# A nanobody against an actinomycete substrate-binding domain

A lone tryptophan sits in a loop at one side of this site, near a largely hydrophobic helix and a short strand. The target is a substrate-binding domain-containing protein from Actinomycetes, and the binder is a 126-residue nanobody. The structures here are predictions, and every binding outcome is calculated from them rather than measured.

Target sequence: MSAAHFGGARAVTAHLTALGHRRIGVVGGPHNWLAGQARLAGHTSALADVGVLADPALVRSAEPTAELGHRAAAELLDLPDRPTALVCFNDKAAVGALAAATERGLRVPADLSVTGFDDIDLASATTPRLTTVRQPLQEMGRIAVGLLVRLLDQHQLEALHIELATELVVRESTGPVPA

Starting nanobody: DVQLVESGGGLVQAGGSLRVSCAASGRTDTILASGWFRQAPGKEREFVAAIIWVNGETYYADSVKGRFTISRDSAKNTVYLQMNSLKPEDTAVYYCAAVAEGPGGSYGSVELIVYWGQGTQVTVSS

The predicted pose of the binder on its target:
Amino acid sequence: MSAAHFGGARAVTAHLTALGHRRIGVVGGPHNWLAGQARLAGHTSALADVGVLADPALVRSAEPTAELGHRAAAELLDLPDRPTALVCFNDKAAVGALAAATERGLRVPADLSVTGFDDIDLASATTPRLTTVRQPLQEMGRIAVGLLVRLLDQHQLEALHIELATELVVRESTGPVPA
Amino acid sequence: DVQLVESGGGLVQAGGSLRVSCAASGRTDTILASGWFRQAPGKEREFVAAIIWVNGETYYADSVKGRFTISRDSAKNTVYLQMNSLKPEDTAVYYCAAVAEGPGGSYGSVELIVYWGQGTQVTVSS
């Protein structure tokens, strides 16, 4: 999970920097979540590749719900020199960010790019549809159930390591940095 | 680290219903699936039901299909097992289990770790 979180977040931010974005806000998850730490590290790594130092003022941390994502996004968008893009912890938080943008008259992607993570069904149901990272969460869940069921055979799996195939899915929520 | 605490066990007459709960705490964001197991005196532990956390997909042992329902409340990090049409052979200690992502692993891989609760006694009288 850590490498897939890092790599997925790195790919999202690299997509944005290739579109010219440099001042990118982070609607992050809680500080103590492994996925949150890894995704922030991936984002920071992609910024470093284009010579941008991470700015703590552009990072917010909260439970990744639409409501708390909305609040975090609103705080970032209300900064005097607002970011031109928001990378959100997940698709649910990104829905909140889209709402915050709409409330401020910002068009996505023309005025603000927004990204999510997970590629849940919601990501293809928003307007605009979200650029996000697809994870095989359902398959991981099925593997986990298989582990539970195999405990009945008195096998102790010391470690089950699975290869995570994440994919950046580019949709309409990202575009070139505004002029 | 994930901690699991079961509750709701007790004594119930045959044909009755009971709901047991499993509250998760700690690194609950890492949970991929949860399940229930049971162990009757002198018998091996057996699988009862499981649920995939992300989408709510459920699995049941044949012995409980149609009588038991597993569910989750994501806001409370809690998994439930609703047991209806209870029979004396359902008497057992019921254990909650969860499979979560561990801190270990390497690039491109994830370690899966099983956590167990302490169990809650369900007794079905004839």

Numbering is sequential along each chain, with no antibody scheme. At the start, the nanobody's CDRs and framework cover the target helix from L137 to L151. CDR1 reaches the target's tryptophan, W33, while CDR3 forms backbone hydrogen bonds with target L160, I162 and L164. All mutations are in the nanobody, and each mutant is made from the running best and compared with it.

## 1. G35R

G35, in CDR1, only grazes target L148. The arginine mutant underperforms in silico and is dropped. It yields no reliable model of the complex, but a long, charged side chain probably fits poorly against this hydrophobic part of the helix.

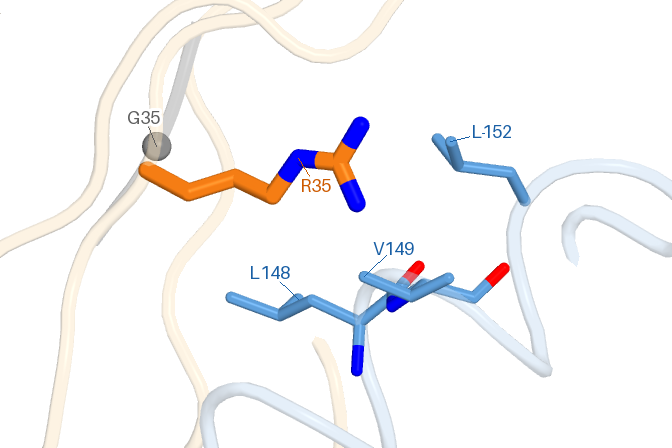
G35R near target L148, V149 and L152, with the old side chain gray, the new one orange and target residues blue. The close-ups each come from a single predicted structure, whose polar contacts are dashed; the text counts only contacts that most of the models share.

## 2. I52Y

I52, in CDR2, rests against target G141 and R142. Tyrosine gives a predicted loss, so isoleucine stays. The complex cannot be modelled with confidence; possibly the ring is too large for a position so close to the helix backbone.

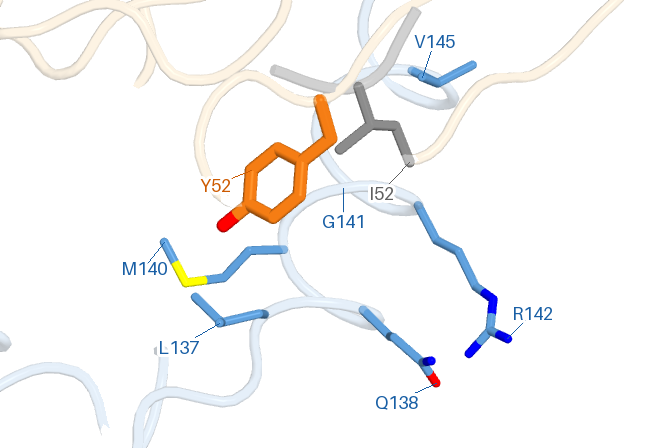
I52Y beside target G141, R142 and V145.

## 3. A50F+N55Q

In CDR2, A50 lies against target V145 and N55 brushes target Q138. The pair is expected to hurt and is discarded. Again no trustworthy pose emerges. Crowding by phenylalanine is plausible, though the mutations are not tested separately.

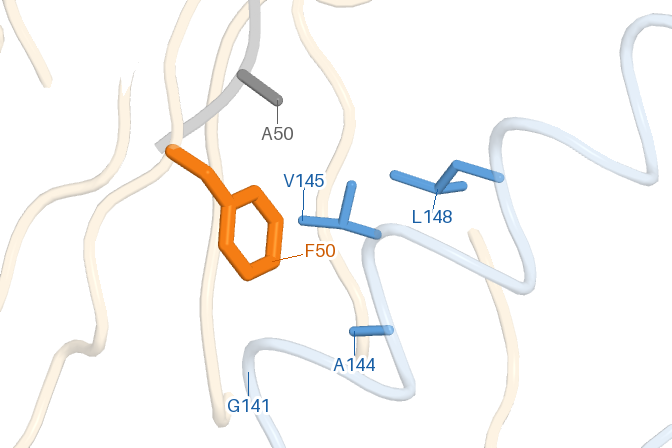
A50F facing target A144, V145 and L148.

## 4. N55D+Y107G

N55 has only its light contact with target Q138, while Y107 in CDR3 leans on target A3. The prediction is essentially unchanged, and the starting design remains the running best. D55 stays marginal, and G107 just skims target A3 and E163. Either the ring contributes little here or the mutations offset each other.

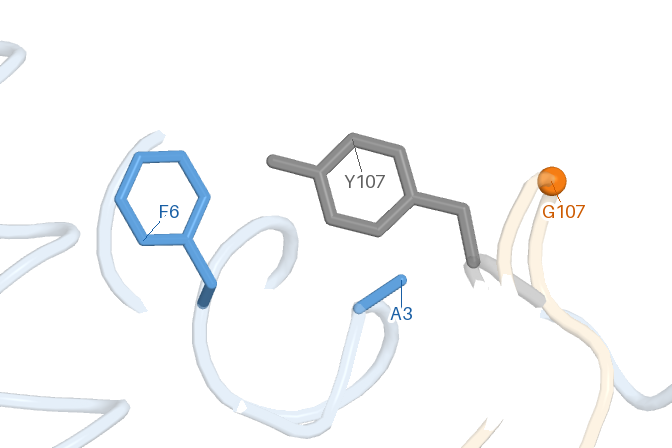
Y107G near target A3 and F6.

## 5. L32I+V99T

L32 in CDR1 contacts target M140, and V99 in CDR3 sits among target A144, L147 and L148. This mutant comes out level in the prediction and is not kept. I32 adds target A144. T99 loses the leucines but hydrogen-bonds to the A144 backbone, so polar contact may compensate for lost packing.

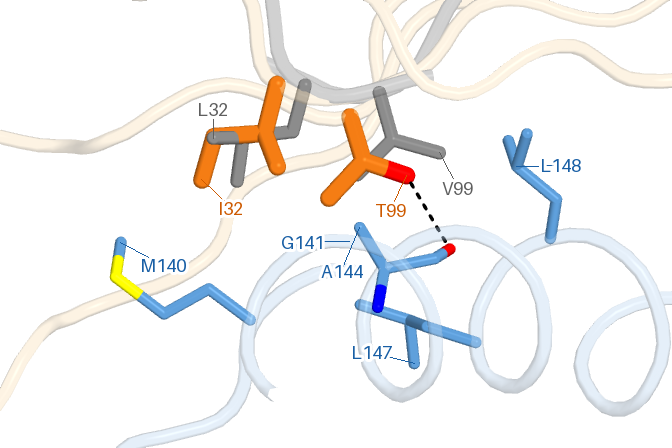
L32I+V99T along target M140, A144, L147 and L148.

## 6. L32Y

L32, the neighbor of target M140, now changes alone. Tyrosine outperforms it in silico and enters the running best. The ring keeps M140 and reaches target M1, probably offering these flexible side chains a broader surface. CDR3 shifts too, gaining contact with target F6 and L148 while losing some with L160 and L164.

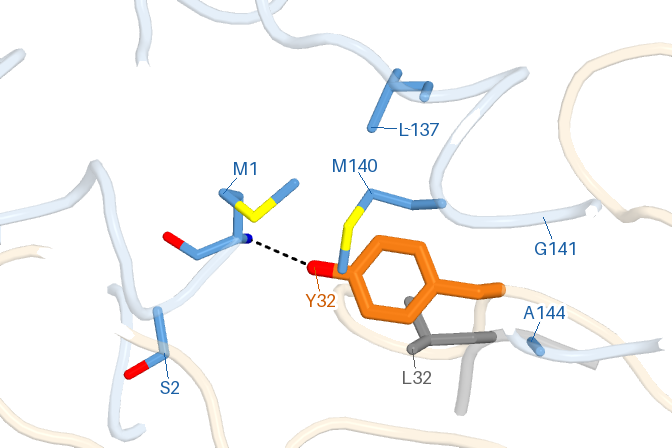
L32Y with target M1, L137 and M140.

## 7. I52T+V99L

In the running best, I52 covers target G141, R142 and V145, and V99 meets target A144 and L148. The result is a large predicted loss, and both mutations are abandoned. T52 retains only G141. L99 adds target L147, but the nanobody's V114 loses that residue and its W116 loses target L151. Reduced coverage at 52, displacement by the larger leucine, or both could be responsible.

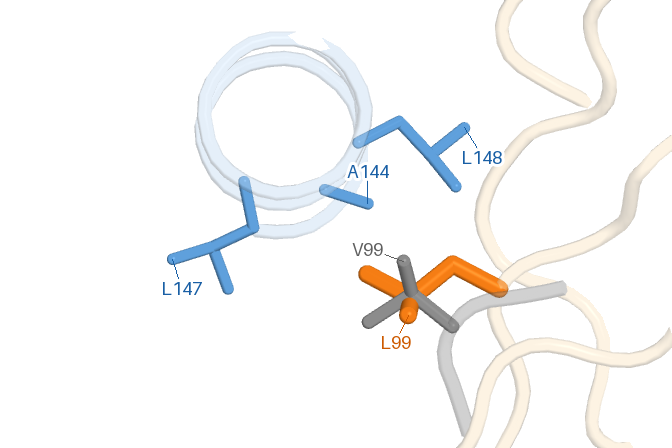
V99L against target A144, L147 and L148.

## 8. R27Q+S106T

R27 in CDR1 lies against target W33, and S106 in CDR3 grazes target S2 and A3. The mutant comes out ahead in the prediction and becomes the running best. Q27 keeps W33 and hydrogen-bonds to the target's L34 backbone, while the nanobody's D29 gains target F89. T106 remains peripheral. A better-seated CDR1 is a reasonable explanation, although neither mutation is isolated.

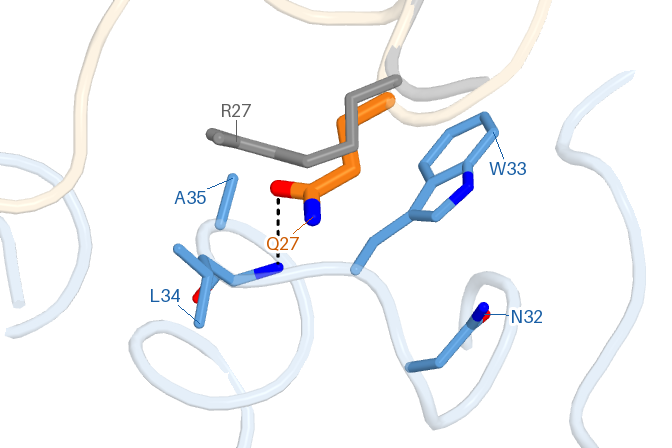
R27Q beside target N32, W33, L34 and A35.

## 9. G105Y

G105 in CDR3 makes only glancing contact with target M1. Tyrosine makes no appreciable difference in silico, so glycine is retained. The ring finds target A3, and the nanobody's G104 trades a hydrogen bond to target H161 for one to M1. The loop seems to rearrange without net benefit.

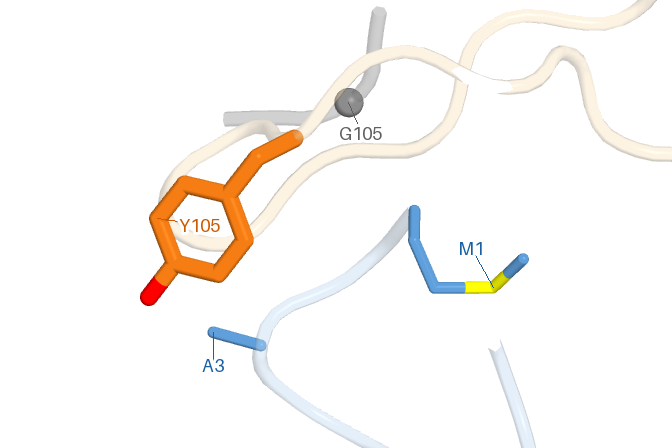
G105Y near target M1 and A3, with the old binder superposed on the new pose.

## 10. Y32K

Y32 now bridges target L137 and M140. With lysine, the design comes out behind in the prediction, and tyrosine stays. K32 holds M140 but loses L137, suggesting that a slim, charged chain cannot replace the ring on this nonpolar patch.

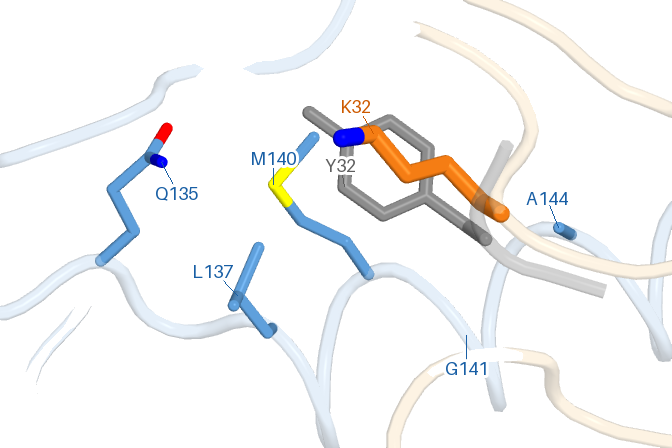
Y32K beside target L137, M140 and A144.

## 11. Q27G+T28S

Q27 contacts target W33 and bonds to the L34 backbone; T28, also in CDR1, only brushes W33. Shortening both is expected to hurt, and the running best stands. G27 and S28 scarcely reach the tryptophan, and the hydrogen bond disappears. This is consistent with glutamine anchoring the loop, though T28S may contribute.

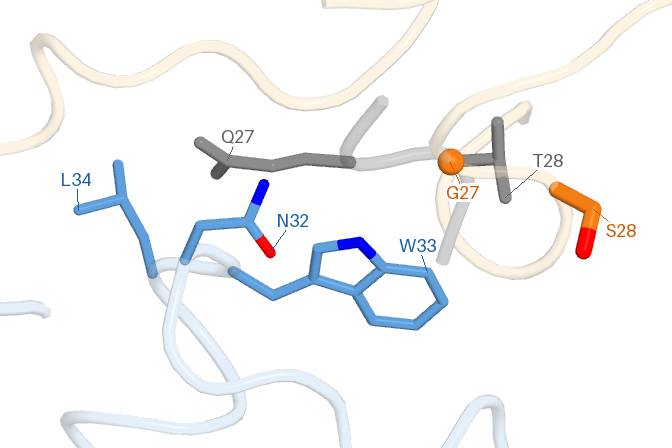
Q27G+T28S next to target N32, W33 and L34.

## 12. D29L+G105L

D29 in CDR1 nestles against target W33 and F89, while G105 grazes target M1. The double leucine mutant underperforms in silico and is set aside. L105 makes fuller contact with M1, but L29 leaves both aromatics, and the nanobody's Q27 loses W33 and its hydrogen bond. Since position 105 tolerates tyrosine, disruption of CDR1 is the likelier cause.

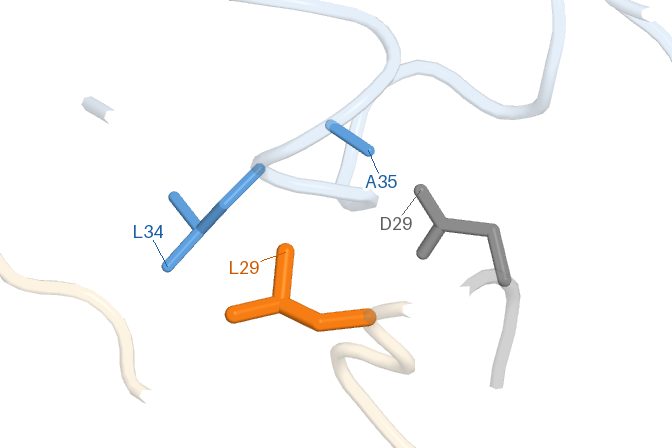
D29L near target L34 and A35, with the old binder superposed on the new pose.

## 13. T28D+S109I

T28 is at the fringe of target W33, and S109 in CDR3 skims target S2, I162, E163 and L164. A predicted loss follows, so neither mutation is carried forward. D28 settles against W33 and I109 against target H161. However, the nanobody's Q27 and G104 lose their hydrogen bonds and its I52 loses target V145, which may outweigh the new packing.

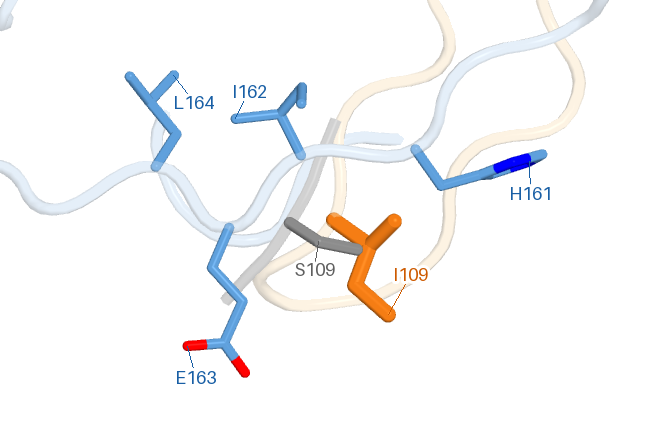
S109I alongside target H161, I162, E163 and L164.

## 14. Y107G

Y107 rests on target A3, and this time it changes alone. Glycine gives a predicted gain and joins the running best. G107 forms a backbone hydrogen bond with A3, while the nanobody's E101 gains target M1 and bonds to the S2 backbone. Some other CDR3 contacts lapse, but removing the ring apparently lets the main chains approach. Mutant 4 also carried N55D and lacked the mutations kept since; either difference could explain its neutral result.

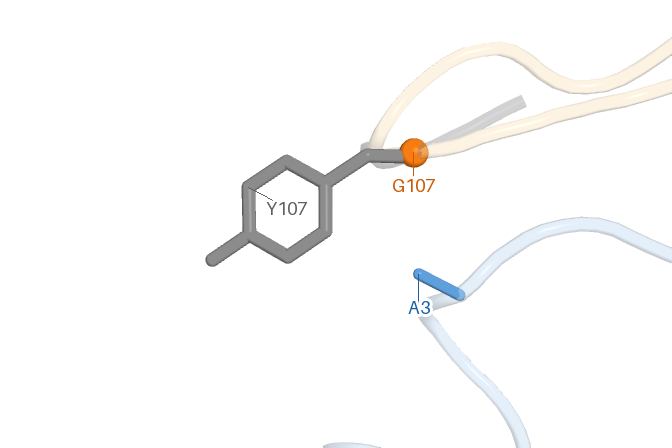
Y107G beside target A3.

## 15. N55K+Y59R

In CDR2, N55 lightly touches target Q138 and Y59 lies on target V145. The pair is expected to help, and this mutant takes over as the running best. K55 forms a salt bridge with target D121 and lies along Q138, with a charge and reach that the earlier aspartate and glutamine could not combine. R59 keeps V145 and extends to target V149, presumably using its aliphatic stem. Either mutation, or both, could supply the gain.

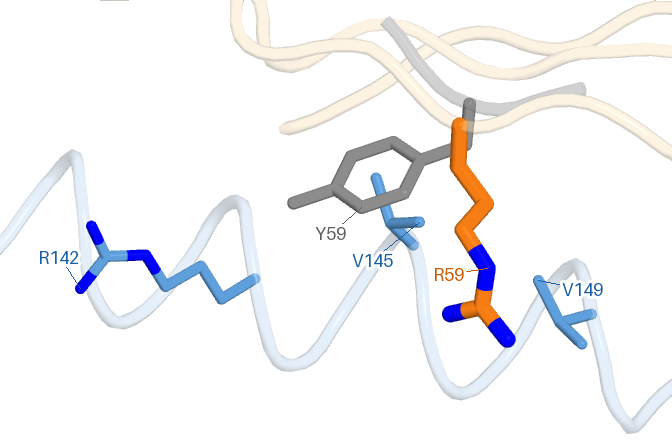
Y59R near target R142, V145 and V149.

## 16. Y32T

Y32 still spans target L137 and M140. Threonine comes out far behind in the prediction and is rejected. T32 keeps only M140, and losses spread to the nanobody's Q27 hydrogen bond and to packing by its V99 and E101. Together with the leucine and lysine results, this suggests that the broad ring helps seat the surrounding loops.

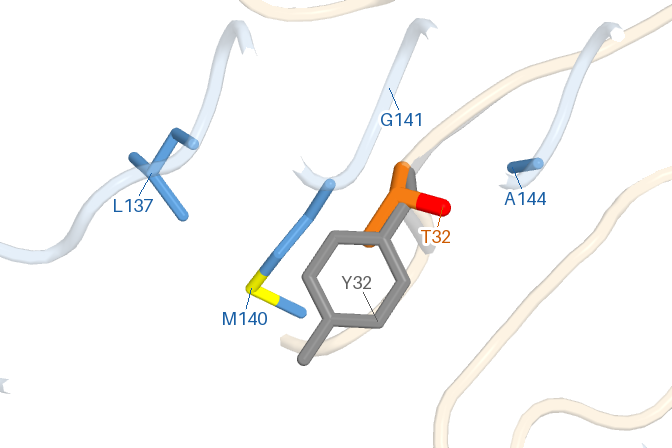
Y32T facing target L137, M140 and A144.

## 17. G102D

G102 in CDR3 only just reaches target M1. Aspartate underperforms badly in silico, leaving the running best unchanged. D102 finds no stable partner, and neighboring E101 loses its hold on target M1 and S2. The loop may need glycine's conformational freedom, or may not tolerate adjacent negative charges.

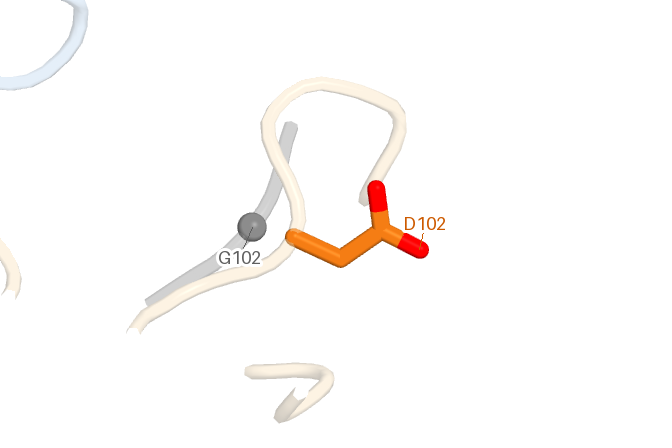
G102D, with no target residue close enough to be drawn.

## What this target wants

The overall best is mutant 15, which carries R27Q+L32Y+N55K+Y59R+S106T+Y107G. It far outperforms the start in silico, with a confidently predicted interface.

Final nanobody: DVQLVESGGGLVQAGGSLRVSCAASGQTDTIYASGWFRQAPGKEREFVAAIIWVKGETRYADSVKGRFTISRDSAKNTVYLQMNSLKPEDTAVYYCAAVAEGPGGTGGSVELIVYWGQGTQVTVSS

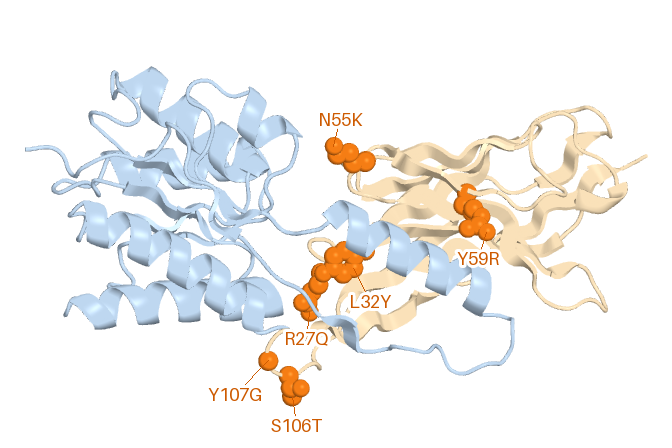
The final complex, with the target pale blue, the binder pale orange and side chains that differ from the start as orange spheres.

The predictions favor close, hydrophobic coverage of the target helix. The nanobody supplies small side chains at 33, 35 and 50, branched ones at 52 and 99, and an aromatic ring at 32 over target L137 and M140. Its F37, F47, V114 and W116, never mutated here, cover the stretch from target L147 to L152.

Around that core, the models favor well-placed polar groups. Nanobody Q27 and D29 fit beside target W33, K55 and E57 pair with target D121 and R142, and R59 lies across target V145 and V149. CDR3 works largely through its backbone, bonding along target L160 to L164 and to the target's N-terminus, with glycine preferred at nanobody positions 102 and 107.

The predictions argue against arginine at nanobody position 35, tyrosine at 52, lysine or threonine at 32, and aspartate at 102. Paired mutations also caution against bulk at 50, a shorter side chain at 52, and changes that loosen CDR1 from the target's tryptophan.